The target is a YafO family toxin from a type II toxin-antitoxin system of Stutzerimonas. Its binding site combines a helical stretch with neighboring loops, and the binder is a nanobody of 119 residues.

Target sequence: MPAVVISRSLRAALTDEPAKDLAAEFRDYKSGALSFGGTFGRDKRFSWPSEAVSHELWHVHLEDEAAIPTWDRLTANFHLRNYTQDNYTSDTMLVYGRLWAAYKAPFLLHSILSPNGHAMMEDGTGMRALAYEYCAEVDAYRREMPGGGWILVE

Starting nanobody: EVQLQESGGGLVQAGGSLRLSCAASGRTLSIFPMGWFRQAPGKEREFVAEIGRHGLSAYYADSVKGRFTISRDNAKNTVYLQMNSLKPEDTAVYYCAAFTPQGPGADYWGQGTQVTVSS

A model of the two together, with the target as the first chain:
Amino acid sequence: MPAVVISRSLRAALTDEPAKDLAAEFRDYKSGALSFGGTFGRDKRFSWPSEAVSHELWHVHLEDEAAIPTWDRLTANFHLRNYTQDNYTSDTMLVYGRLWAAYKAPFLLHSILSPNGHAMMEDGTGMRALAYEYCAEVDAYRREMPGGGWILVE
Amino acid sequence: EVQLQESGGGLVQAGGSLRLSCAASGRTLSIFPMGWFRQAPGKEREFVAEIGRHGLSAYYADSVKGRFTISRDNAKNTVYLQMNSLKPEDTAVYYCAAFTPQGPGADYWGQGTQVTVSS
Repeated sequence: MPAVVISRSLRAALTDEPAKDLAAEFRDYKSGALSFGGTFGRDKRFSWPSEAVSHELWHVHLEDEAAIPTWDRLTANFHLRNYTQDNYTSDTMLVYGRLWAAYKAPFLLHSILSPNGHAMMEDGTGMRALAYEYCAEVDAYRREMPGGGWILVE
Repeated sequence: EVQLQESGGGLVQAGGSLRLSCAASGRTLSIFPMGWFRQAPGKEREFVAEIGRHGLSAYYADSVKGRFTISRDNAKNTVYLQMNSLKPEDTAVYYCAAFTPQGPGADYWGQGTQVTVSS
């Protein structure tokens, strides 16, 4: 399984232990060890702006307080399912990507869009800045990895 | 990996009550929707009840609605089935299950506990 790296900005926002926990859950989710409908719901590649598309950024919905009743109801019908992963929506999103264009490349968890994630995604200026910040984080990781002290979960 | 162990089964007279428990080890149950199923001799395993991971929503088979209540205590890593107004038709081995929607063999099952309702 690819490793999961926490960006410096996300680490600062969450502090170290919550960041490590999120990274471990994300790794387990991507490996199939954890199901969608828990922490992680709808998971999509950005379709715009062009900067987010060209850097292959993704957003995955997180179970925030407002989402709990709906996600609980959806998962309580799991074996009788009329639902897909796309039904698990919230207004809190984790923005992430891969460190380079390869199947085995580590994931970089970049930032959380909250509490109005959908509105934040519609802000083109904000999303372009986020995409450039993501690229700066990727460059910093590549430069510093041997001695960088980055949070990494394998 | 999750290991599930049911308990609380036994022999009870019709009209009586039992409370089944399902304790988990290996992983916390709070990450799984949970359910109860039962299998009577010579019959296929059938759905009894299901509960979401937070315990806010529950669903029941028509044959048990109003008599059975599924619940969970995530702090104790345990799921319960309160069975009231028991009937001889409720006689079965009762199984606890933790559900995952992905991959072959995604569901985890306990070994079962026998419930026998005498008339």

Residues are numbered sequentially along each chain, not by an antibody scheme. All structures and binding effects here are computed, not measured.

At the start, the nanobody's CDR2 lies along the target helix around Asp72, while CDR1 and CDR3 reach target loops carrying Phe36 and Phe78. Each step edits the nanobody and is compared with the running best.

## Step 1: Positions 54 and 102

His54 to Arg in CDR2, with Gln102 to Leu in CDR3, comes out behind in the prediction. His54 hydrogen-bonds to target Glu63 and rests against Ile68 and Asp72, while Gln102 touches target Phe36. The variant cannot be placed reliably, so neither edit can be singled out. The starting design stays.

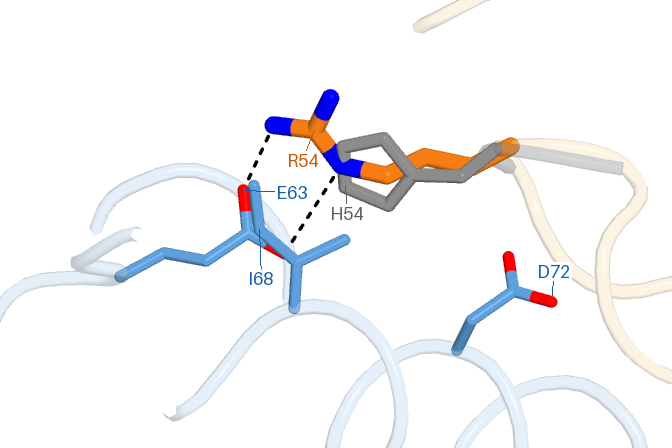
His54 to Arg near target Glu63, Ile68 and Asp72, with the old side chain gray, the new one orange and target residues blue. Here and below, any dashes link polar atoms that lie close in one sampled model; the text goes by what most predictions agree on, which may be fewer bonds.

## Step 2: Position 33

Pro33 to Gly in CDR1 is predicted to strengthen binding. Proline lies against target Thr75 and Phe78, whereas glycine only grazes Thr75. Meanwhile, the nanobody's Phe99 gains contact with target Phe78, so removing the ring may make room for CDR3. Gly33 is carried forward.

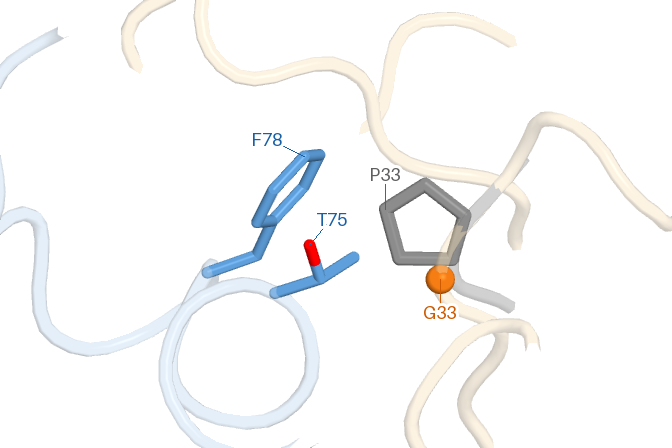
Pro33 to Gly beside target Thr75 and Phe78.

## Step 3: Positions 53 and 59

The calculation strongly favors Arg53 to Pro with Tyr59 to Phe, both in CDR2. Arg53 formed a salt bridge with target Glu63 and a backbone hydrogen bond to Asp72. Proline gives up both and sits against target Asp72 and Thr75. Phe59 loses tyrosine's hydrogen bond to target Asn77, but still touches Ala76 and Asn77 and adds Arg73.

Close nonpolar contact with the helix, perhaps helped by a stiffer loop, appears to outweigh the lost polar bonds. The edits share the credit, and both are kept.

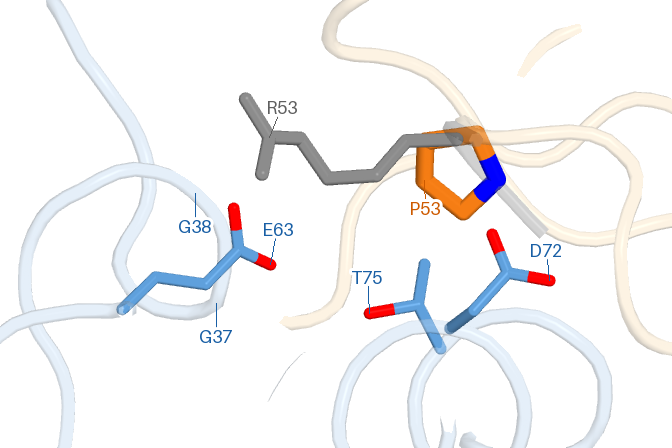
Arg53 to Pro among target Gly37, Gly38, Glu63, Asp72 and Thr75.

## Step 4: Positions 54 and 101

For His54 to Arg with Pro101 to Leu in CDR3, the predicted effect is strongly negative. Arginine forms a salt bridge with target Glu63 but no longer nestles against Asp72. Leucine retains proline's contacts with target Phe36, Thr75 and Phe78 and adds Tyr88.

Elsewhere, the nanobody's Gly55 and Thr100 lose backbone hydrogen bonds to target Asp72 and His79, respectively. The new contacts may come at the expense of loop fit, and the pair is dropped.

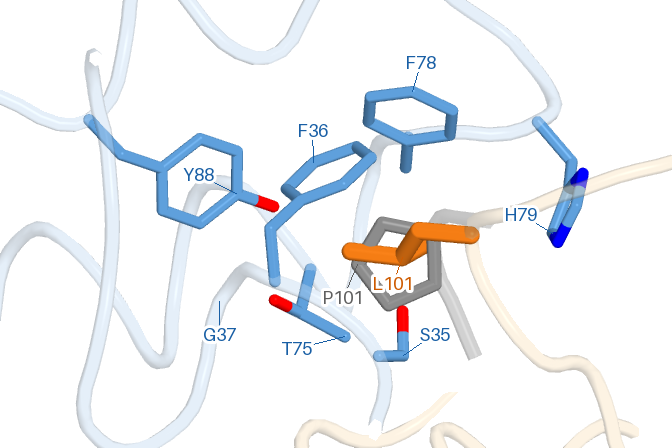
Pro101 to Leu near target Phe36, Thr75, Phe78 and Tyr88.

## Step 5: Position 101

Pro101 to Arg alone is computed to be highly unfavorable, and no dependable binding mode emerges. Proline fits among target Phe36, Thr75 and Phe78. A long, charged side chain probably suits this largely nonpolar spot poorly, and CDR3 may also need proline's rigidity. Pro101 stays.

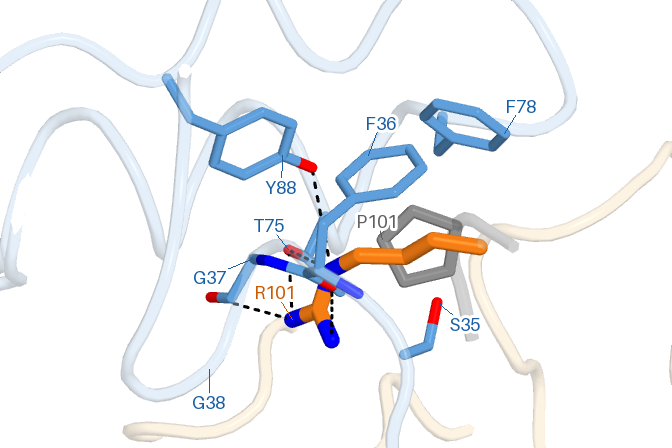
Pro101 to Arg near target Phe36, Thr75 and Phe78.

## Step 6: Positions 54 and 101

His54 to Lys with Pro101 to Arg comes out far behind in the prediction. The edits replace the histidine bonded to target Glu63 and the proline beside target Phe36, leaving the docking uncertain. Arg101 already fared badly alone, so this says little about lysine. Neither is kept.

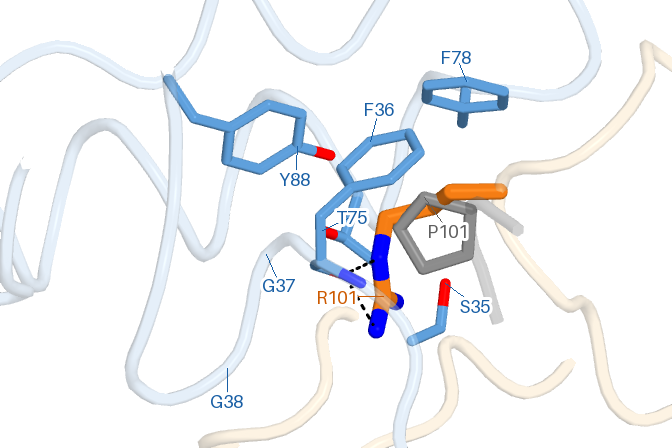
Pro101 to Arg with target Ser35, Phe36, Phe78 and Tyr88.

## Step 7: Positions 99 and 105

Phe99 to His and Gly105 to Gln, both in CDR3, together come out ahead in the prediction. Phe99 lay against target His79. Histidine instead meets target Phe78 and hydrogen-bonds to Tyr83. Gly105 only brushed target His79, whereas glutamine hydrogen-bonds to its backbone.

The nanobody's framework also gains contacts, Phe37 with target Phe78 and Phe47 with target His79, although its Thr100 loses the bond to His79. Polar side chains seem to suit this loop, which offers hydrogen-bond partners among its rings. Both edits join the running best, with their separate contributions unknown.

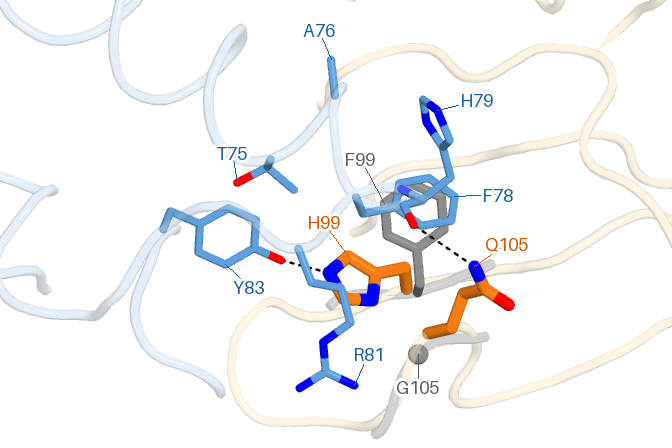
Phe99 to His and Gly105 to Gln near target Phe78, His79, Arg81 and Tyr83.

## Step 8: Positions 50 and 99

Glu50 to Phe in CDR2, with His99 to Met, is predicted to weaken binding greatly. Glu50 hydrogen-bonds to the backbone of target Phe78 and His79 and to the His79 side chain, while His99 bonds to target Tyr83. The replacements are ill-equipped for these bonds, which may explain why the variant has no trustworthy placement. Both are discarded.

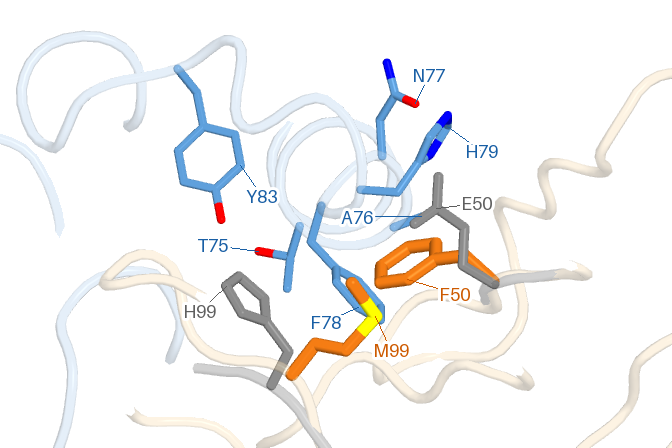
Glu50 to Phe and His99 to Met, laid onto the earlier pose near target Phe78, His79 and Tyr83.

## Step 9: Positions 52 and 54

Gly52 to Ser with His54 to Tyr is heavily disfavored by the calculation. Gly52 sits just within reach of target Asp72 and Ala76, and His54 bonds to target Glu63. The variant docks differently, with serine touching target Trp48 and both new residues hydrogen-bonding to target Glu122. Added bulk may prevent CDR2 from seating on the helix. The running best stands.

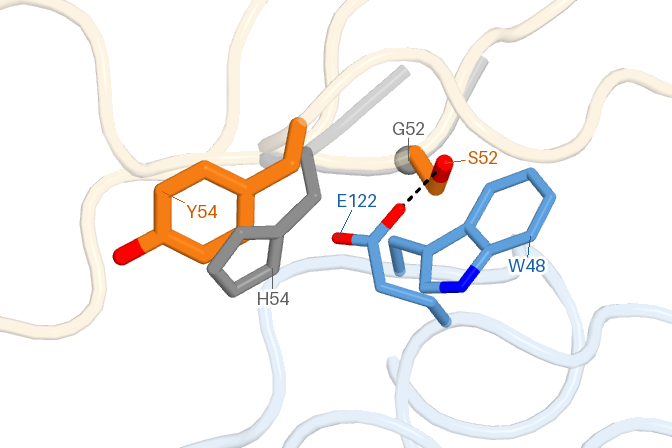
Gly52 to Ser and His54 to Tyr near target Trp48 and Glu122, with the old binder laid onto the new pose.

## Step 10: Positions 52 and 56

Gly52 to Leu with Leu56 to Ile, both in CDR2, has a large negative predicted effect. Leu56 touches target Asp72 and bonds to it through the backbone. The variant's position is unresolved, but leucine plausibly crowds the helix where Gly52 had no side chain to accommodate. The pair is set aside.

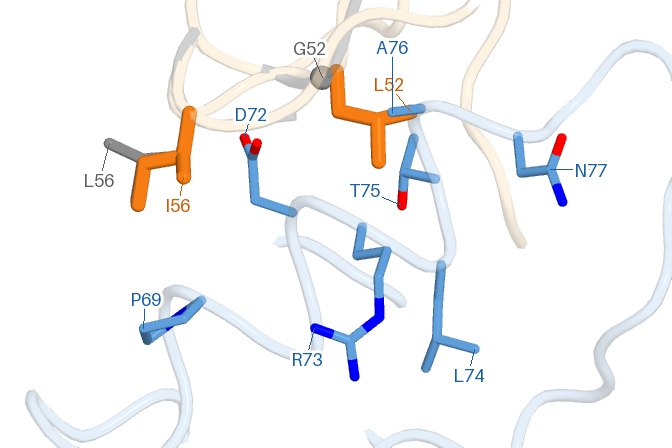
Gly52 to Leu and Leu56 to Ile, laid onto the earlier pose near target Asp72, Arg73 and Ala76.

## Step 11: Positions 27 and 57

Arg27 to Lys in CDR1, with Ser57 to Pro in CDR2, is computed to be very unfavorable. Arg27 only skims target Ala33, and lysine makes no lasting contact. Pro57 still touches target Arg73 but lacks the backbone NH with which serine can bond to target Asp72.

The nanobody's His54 also loses its bond to target Glu63, while gaining one to Asp72. Disturbance of CDR2 is the likelier cause, though it is not isolated. Neither edit is retained.

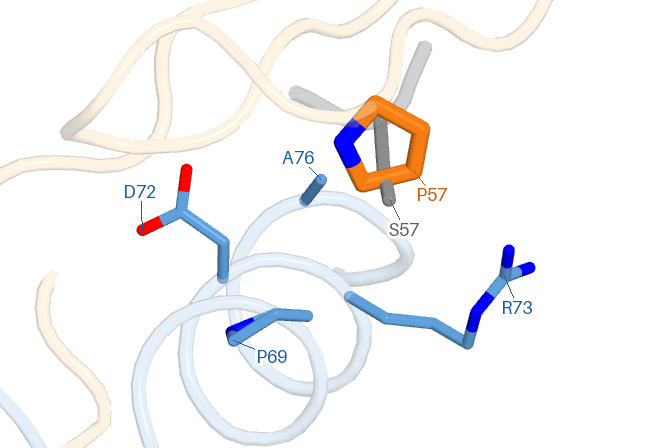
Ser57 to Pro beside target Pro69, Asp72, Arg73 and Ala76.

## Step 12: Positions 99 and 102

With His99 to Phe and Gln102 to Arg, the design falls far behind in the prediction. Phenylalanine loses histidine's contact with target Phe78 and its bond to Tyr83, only grazing Thr75 and Ala76. Arginine keeps glutamine's hydrogen bond to the backbone of target Gly32, but loses the bond to Ser35 and contact with Phe36. CDR3 appears to loosen against both target loops, so His99 and Gln102 remain.

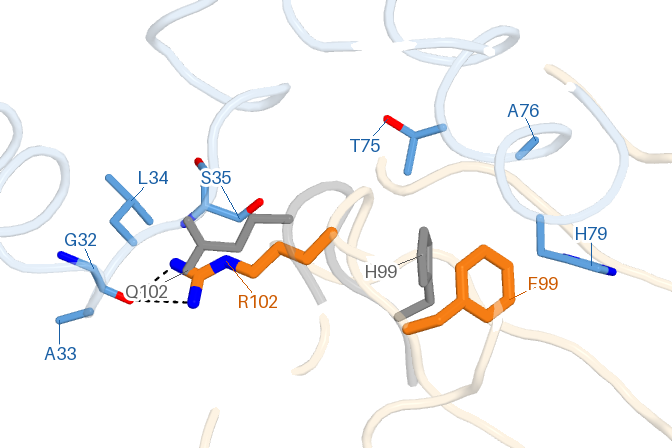
His99 to Phe and Gln102 to Arg near target Gly32, Ser35, Thr75 and Ala76.

## Step 13: Position 54

His54 to Arg, now on its own, is predicted to weaken binding. Arginine turns the hydrogen bond with target Glu63 into a salt bridge and still touches Ile68. It keeps the backbone bond to target Asp72 but no longer lies against that residue. Histidine's compact fit seems to matter more than charge pairing, and His54 stays.

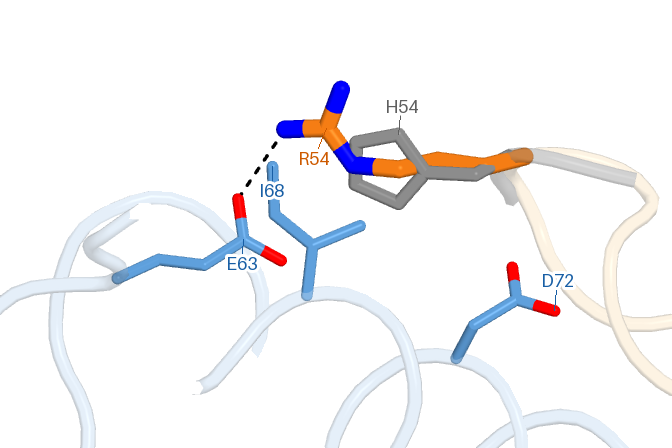
His54 to Arg with target Glu63, Ile68 and Asp72.

## Step 14: Position 56

Leu56 to Ile leaves predicted binding essentially unchanged. Both residues touch target Asp72 and bond to it through the backbone, so side-chain branching seems unimportant here. This points to Leu52 as the main problem in step 10. The running best keeps Leu56.

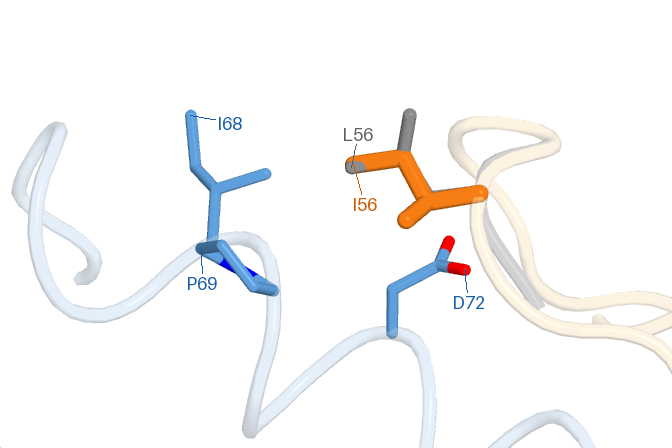
Leu56 to Ile near target Ile68, Pro69 and Asp72.

## Step 15: Positions 52 and 57

The calculation strongly disfavors Gly52 to Arg with Ser57 to Tyr. Two small residues facing the target helix, one near Ala76 and the other against Arg73, become bulky, and no convincing complex results. Crowding is a plausible cause, consistent with the other Gly52 variants. Both edits are dropped.

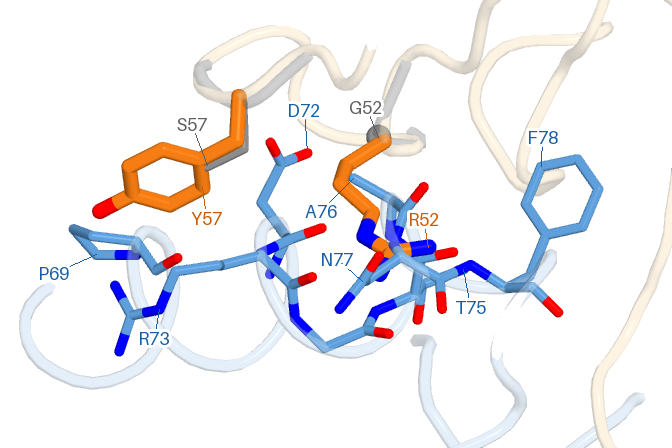
Gly52 to Arg and Ser57 to Tyr, laid onto the earlier pose near target Asp72, Arg73 and Ala76.

## The final design

The overall best is the design from step 7, carrying Pro33 to Gly, Arg53 to Pro, Tyr59 to Phe, Phe99 to His and Gly105 to Gln. It comes out far ahead of the start in the prediction, with a confidently modelled interface.

Final nanobody: EVQLQESGGGLVQAGGSLRLSCAASGRTLSIFGMGWFRQAPGKEREFVAEIGPHGLSAFYADSVKGRFTISRDNAKNTVYLQMNSLKPEDTAVYYCAAHTPQGPQADYWGQGTQVTVSS

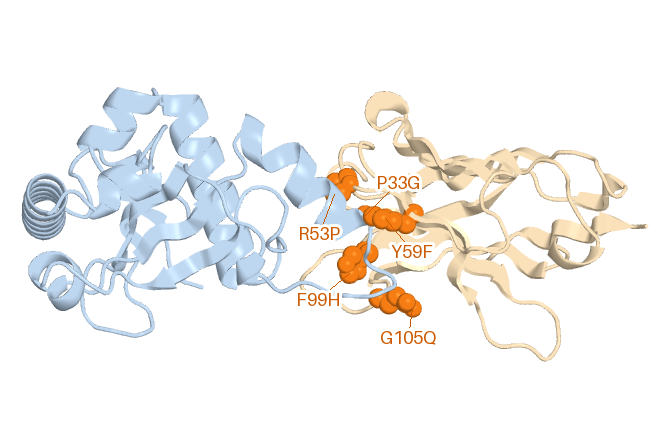
The whole final complex, with the target pale blue, the nanobody pale orange and side chains that differ from the start as orange spheres.

## What this target wants

The predictions favor a CDR2 that hugs the target helix, with the backbone of nanobody residues 54 to 57 bonding to target Asp72. Gly52 leaves room, Pro53 and Phe59 supply nonpolar contact, and His54 reaches target Glu63. Position 56 accepts leucine or isoleucine.

At the target loop from Phe78 to Tyr83, they favor hydrogen-bonding side chains at nanobody Glu50, His99 and Gln105, flanked by aromatic Phe37 and Phe47, with glycine at 33. Near target Phe36, they favor the nanobody's compact Pro101 and polar Gln102.

The predictions argue against arginine at nanobody positions 54 and 101. Less directly, because the evidence comes from paired edits, they also disfavor any enlargement of Gly52, proline at 57, and nonpolar replacements for Glu50 or His99.